Substitutions in a minibinder against glutathione peroxidase

The target was glutathione peroxidase from Gammaproteobacteria.

Target sequence: MKISILLFMIFFSAGAVAKDCSPLLDFDVRSLDEETMVNLCEAYQGKVIMVVNTASKCAYTDQYESLEKLYEQYMDDGFVVLGFPSNDFGQQEPGNEYQIKSFCRMTYGVRFPMFAKTRVTGRSADPFYQELGRAAGAYPKWNFHKYLISRDGELVASYRSNMDPMNEKVIREIQTQIKKF

Starting binder: VKFDDEDDEDEALEQKLDLFIAALAEEMGIEDFSPFSRAIMAEFRRYKREGRLEEFLRKYGLDQ

All structures and changes in binding were computed predictions, not measurements.

For Ile21→Glu, predicted binding was far lower than for the starting design, which remained the template (the best design so far). Ile21, in the binder's first helix, had only grazed target Ala59, and the candidate could not be docked with confidence. A charge may have been poorly tolerated at this hydrophobic position.

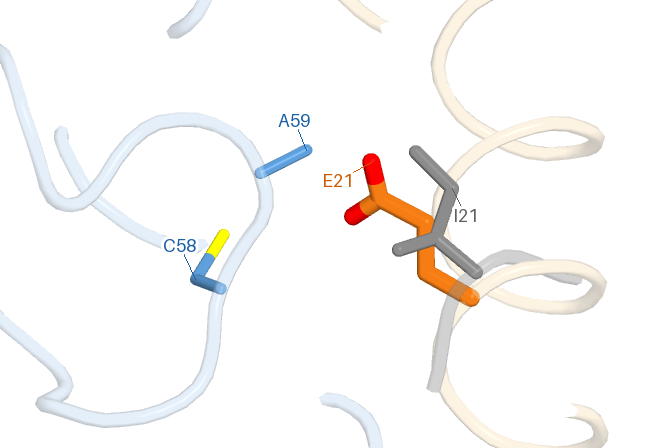
Ile21→Glu near target Cys58 and Ala59, overlaid on the earlier pose, with the old side chain gray, the new one orange and target residues blue. In every panel, a dashed line is a polar contact in that particular model; some don't hold up in repeat predictions, and the text doesn't count them.

The Ser34→Pro candidate was expected to bind more tightly than the template, and replaced it. Near the start of the second helix, serine had brushed target Phe103 and Tyr108, whereas proline packed against Phe103. Its compact, nonpolar ring probably suited that aromatic surface.

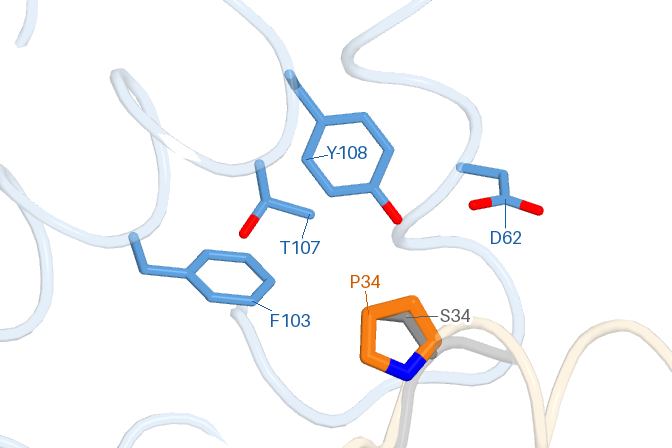
Ser34→Pro with target Asp62, Phe103, Thr107 and Tyr108.

After Asp4→Pro + Asp18→Ser, the modelled hold was looser, and the template stayed. In the binder's N-terminal loop, proline gave up Asp4's salt bridge to target Arg160 and its packing on Tyr159 and Met163, while binder Val1 also lost its packing. In the first helix, Ser18 kept hydrogen bonds to target Ala59 and Gln92 but lost the one to Trp142. The loosened loop was a plausible cause, though neither substitution was tested alone.

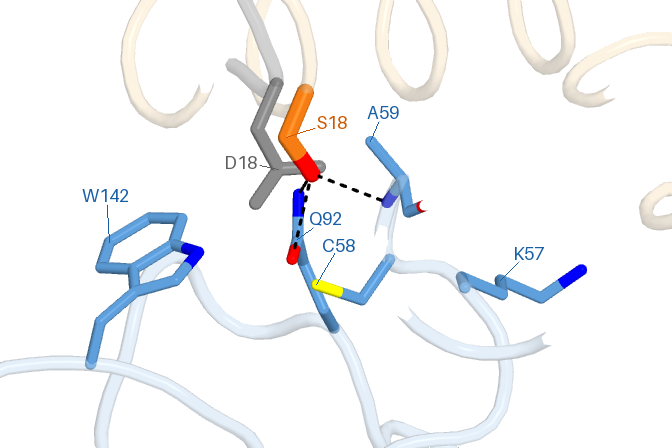
Asp18→Ser with target Cys58, Ala59, Gln92 and Trp142.

Against the template, Lys2→Val + Phe3→Leu + Phe33→Ile ranked far lower for predicted binding and was dropped. Val2 kept the backbone hydrogen bonds to target strand residues Val156 and Ser158, but could not replace lysine's salt bridge to Glu173. Leu3 only skimmed target Ala138 and Ser158, where phenylalanine had packed. In the second helix, Ile33 retained target Lys57 but lost Cys58, and binder Pro34 left Phe103. These losses may have added up.

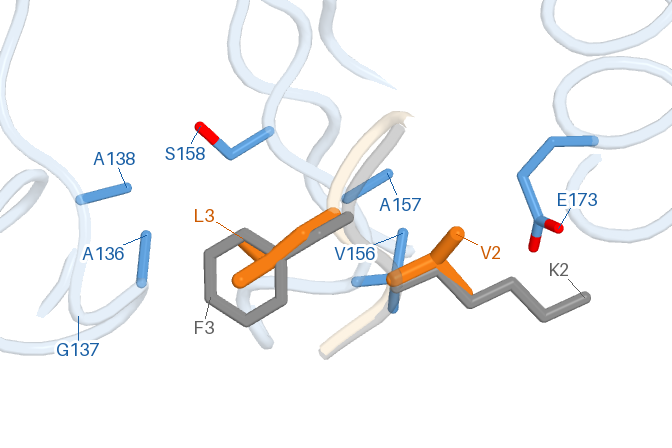
Lys2→Val + Phe3→Leu with target Ala138, Val156, Ser158 and Glu173.

In the Lys2→Val + Gln15→Val + Pro34→Met candidate, the computed hold was weaker, so it was set aside. Val2 again lacked the bridge to target Glu173. Val15, in the first helix, packed on target Trp142 as glutamine had, while Met34 lay against Thr61 instead of Phe103. Both candidates with Val2 had thus lost the Glu173 and Phe103 contacts, and either loss could have mattered.

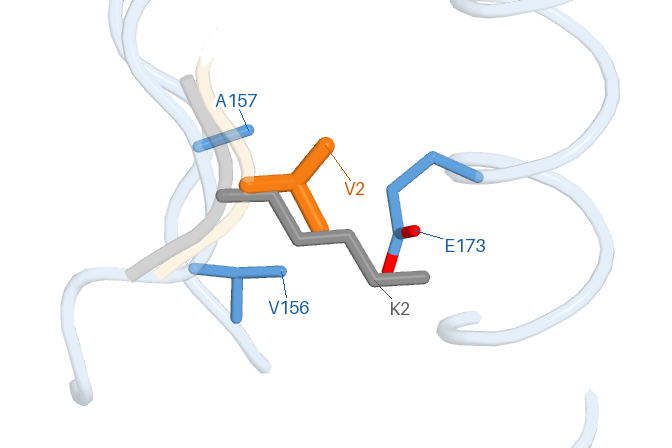
Lys2→Val with target Val156, Ala157 and Glu173.

Next came Asp18→Ser + Ala22→Phe + Glu27→Ala, all in the first helix. Predicted binding was enhanced, and this became the template. Ser18 hydrogen-bonded to target Gln92 and the Ala59 backbone, and packed on Trp142 where aspartate had made a hydrogen bond. Phe22 rested on target Lys57 and Gln92, which alanine had hardly reached, and binder Pro34 added packing on Tyr108. Position 27 made no lasting contact either way. The gain could not be assigned to one substitution, but Ser18 was evidently tolerated.

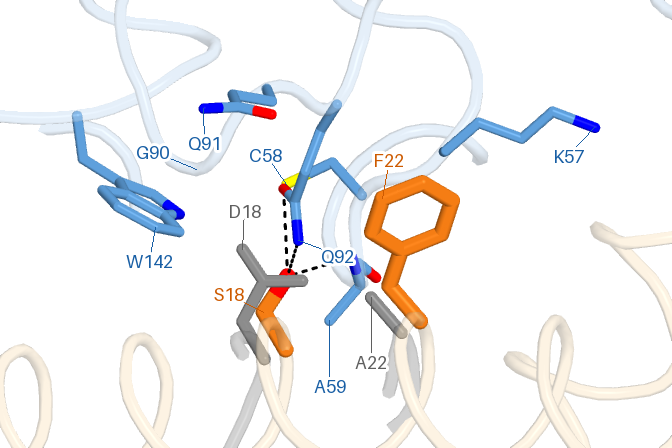
Asp18→Ser + Ala22→Phe with target Lys57, Ala59, Gln92 and Trp142.

For Phe20→Lys + Arg45→Tyr, predicted binding was higher, and both were carried forward. Position 20, in the first helix, stayed clear of the target. Tyr45, in the second, just reached target Tyr60, where arginine had made no stable contact. So faint a touch did not explain the gain.

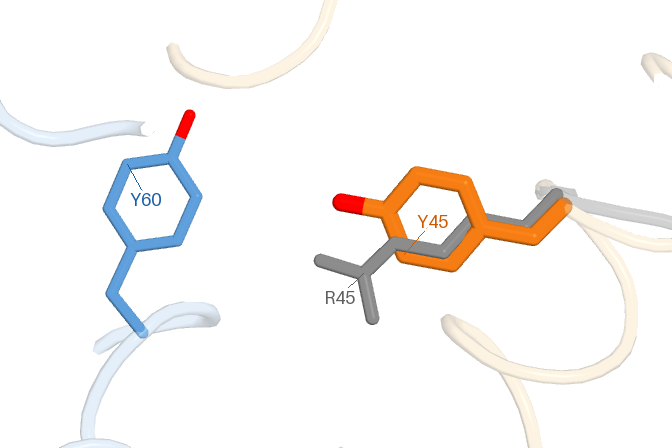
Arg45→Tyr with target Tyr60.

The Ser18→Glu candidate was expected to bind far less tightly than the template and was discarded. Serine had nestled among target Ala59, Gln92 and Trp142, but glutamate yielded no reliable complex. Since aspartate had been accommodated here, length seemed a likelier problem than charge alone.

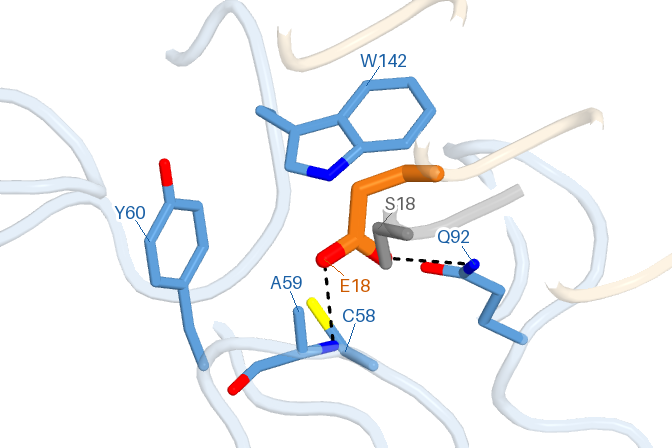
Ser18→Glu with target Ala59, Tyr60, Gln92 and Trp142.

After Gln15→Ile + Ser18→Trp + Ser37→Met, the modelled hold was far looser, and the template stood. Gln15 had packed on target Trp142, Ser18 had hydrogen-bonded to Ala59 and Gln92, and Ser37, in the second helix, had grazed Cys58 and Ala59. No trustworthy placement remained. Crowding by Trp18 would fit the glutamate result, although the other substitutions could have contributed.

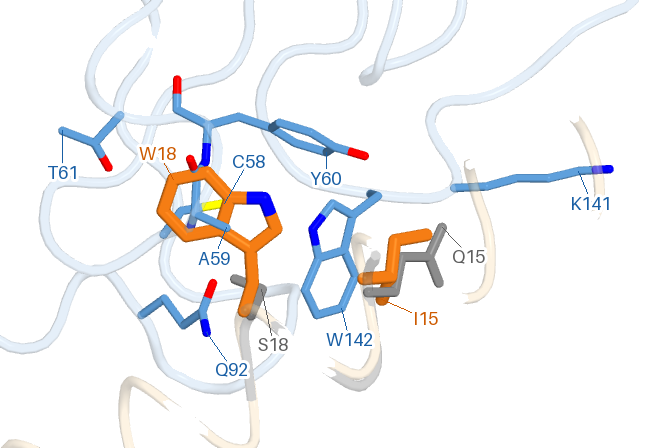
Gln15→Ile + Ser18→Trp, overlaid on the earlier pose, with target Ala59, Gln92 and Trp142.

Compared with the template, Glu11→Asp + Phe56→Leu ranked lower for predicted binding and was not kept. In the first helix, the shorter Asp11 preserved the salt bridge to target Arg160, but lost glutamate's packing on Arg160 and Asn162 and its hydrogen bond to the Ser161 backbone. Position 56, in the third helix, had no persistent target contact, so any effect there was presumably on the binder's fold.

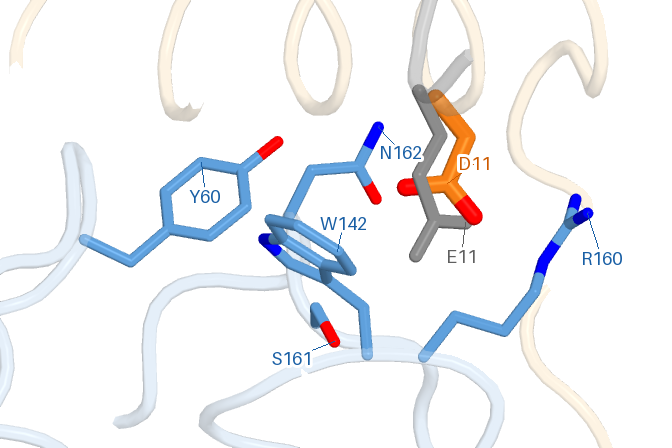
Glu11→Asp with target Arg160, Ser161 and Asn162.

In the Glu26→Asp candidate, the computed hold was essentially unchanged, and the template was retained. Neither acid engaged the target from this first-helix position, which probably explained the indifference.

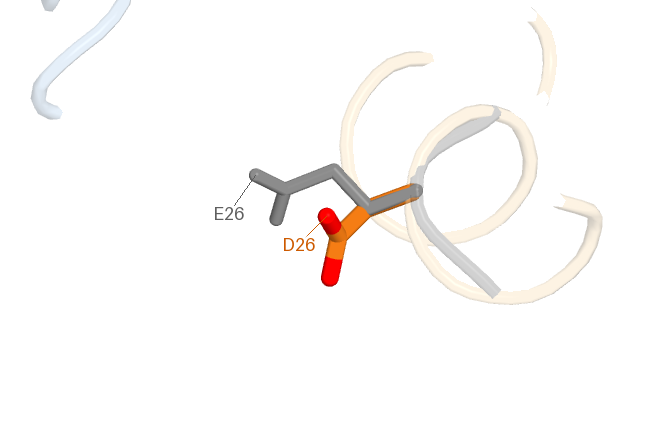
Glu26→Asp, with no target residue near enough to draw.

Glu54→Arg followed. Predicted binding was practically unaffected, and the template stayed. This third-helix position made no stable target contact with either charge.

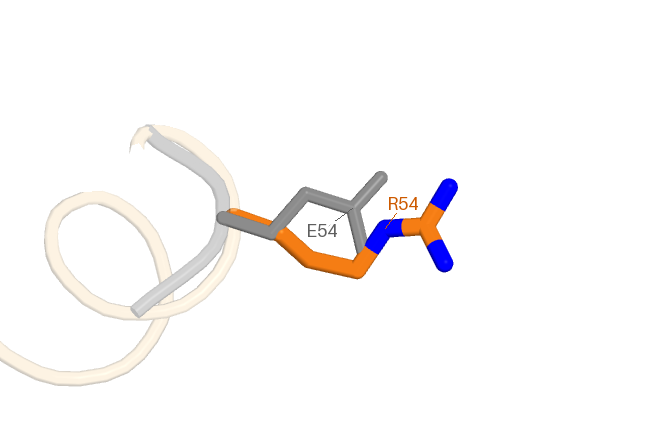
Glu54→Arg, with no target residue within drawing range.

For Asp10→Val + Glu11→Asp + Phe44→Tyr, predicted binding was higher, making this the template. Val10, in the first helix, brushed target Asn162, which aspartate had not engaged. Asp11 again kept only the Arg160 salt bridge, and position 44, in the second helix, stayed off the target. These contacts did not account for the gain. Asp11's presence did suggest that the earlier decline with it had come from Leu56 or from that combination.

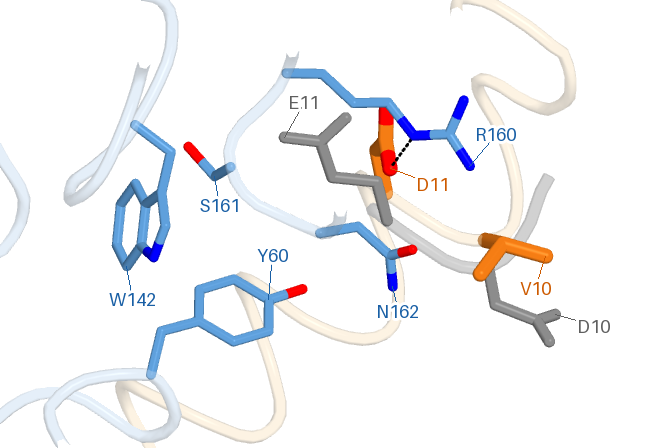
Asp10→Val + Glu11→Asp with target Arg160, Ser161 and Asn162.

The Lys2→Arg + Phe22→Ser candidate was expected to bind about as well as the template, which was kept. Arg2 reproduced lysine's contacts, including the bridge to target Glu173, consistent with a preference for positive charge there. Ser22 traded packing on target Lys57 and Gln92 for a hydrogen bond to Gln92, so the aromatic ring appeared dispensable.

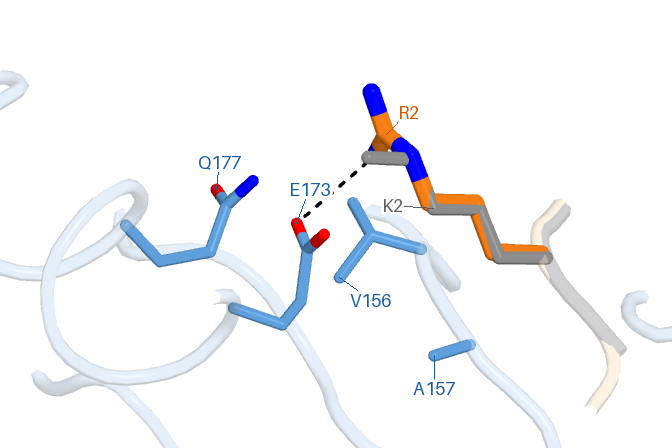
Lys2→Arg with target Val156, Ala157 and Glu173.

After Val1→Pro + Asp7→Glu, the modelled hold was about as tight as before, and neither was adopted. Pro1 lost valine's packing on target Ala136, Leu155 and Ala157, while either acid at loop position 7 only skimmed Arg160. The terminal packing apparently counted for little.

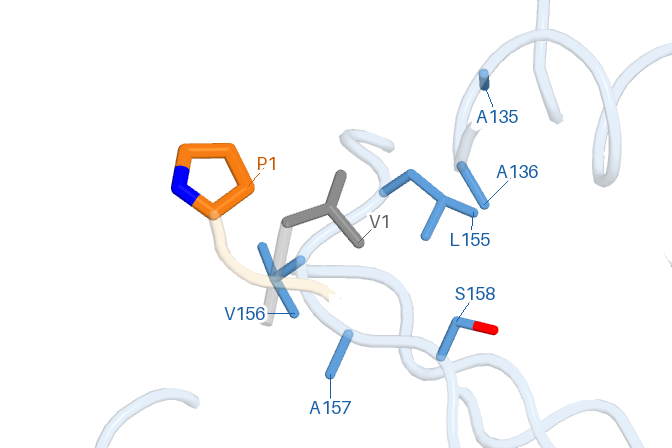
Val1→Pro with target Ala136, Leu155 and Ala157.

Set against the template, Phe22→Leu ranked about equally for predicted binding and was not adopted. Leucine packed on target Lys57 and Gln92 as phenylalanine had, suggesting that an aliphatic side chain served as well.

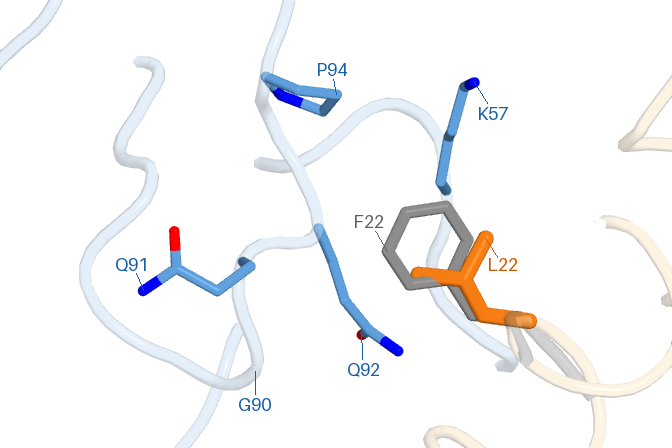
Phe22→Leu with target Lys57, Gly90 and Gln92.

The best design carried Asp10→Val + Glu11→Asp + Asp18→Ser + Phe20→Lys + Ala22→Phe + Glu27→Ala + Ser34→Pro + Phe44→Tyr + Arg45→Tyr, and was predicted to bind far better than the starting design.

Final binder: VKFDDEDDEVDALEQKLSLKIFALAEAMGIEDFPPFSRAIMAEYYRYKREGRLEEFLRKYGLDQ

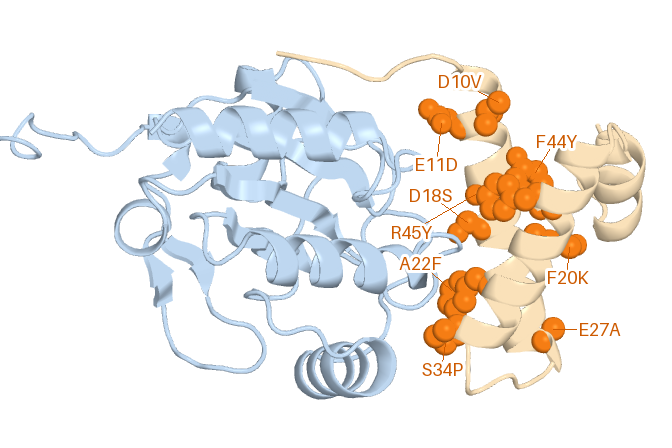
The final complex, with the target pale blue, the binder pale orange and side chains differing from the start as orange spheres.

Overall, the predictions favored a binder whose N-terminal loop paired with the target strand at Val156 and Ser158. That meant lysine or arginine at position 2 facing target Glu173, phenylalanine at 3 on Ala138, and acids at 4 and 11 facing Arg160. In the first helix, they favored a small hydrogen-bonding residue at 18 among target Ala59, Gln92 and Trp142, and retention of Ile21, while position 22 accepted phenylalanine, leucine or serine. In the second, they favored phenylalanine at 33 on target Lys57 and Cys58, and proline at 34 on Phe103 and Tyr108, the only gain isolated to one substitution.

The clearest things to avoid were a long or bulky side chain at 18 and glutamate at 21. Losing the salt bridges at 2 or 4, or shrinking the phenylalanines at 3 and 33, also looked unfavorable, though these were tested only in combinations.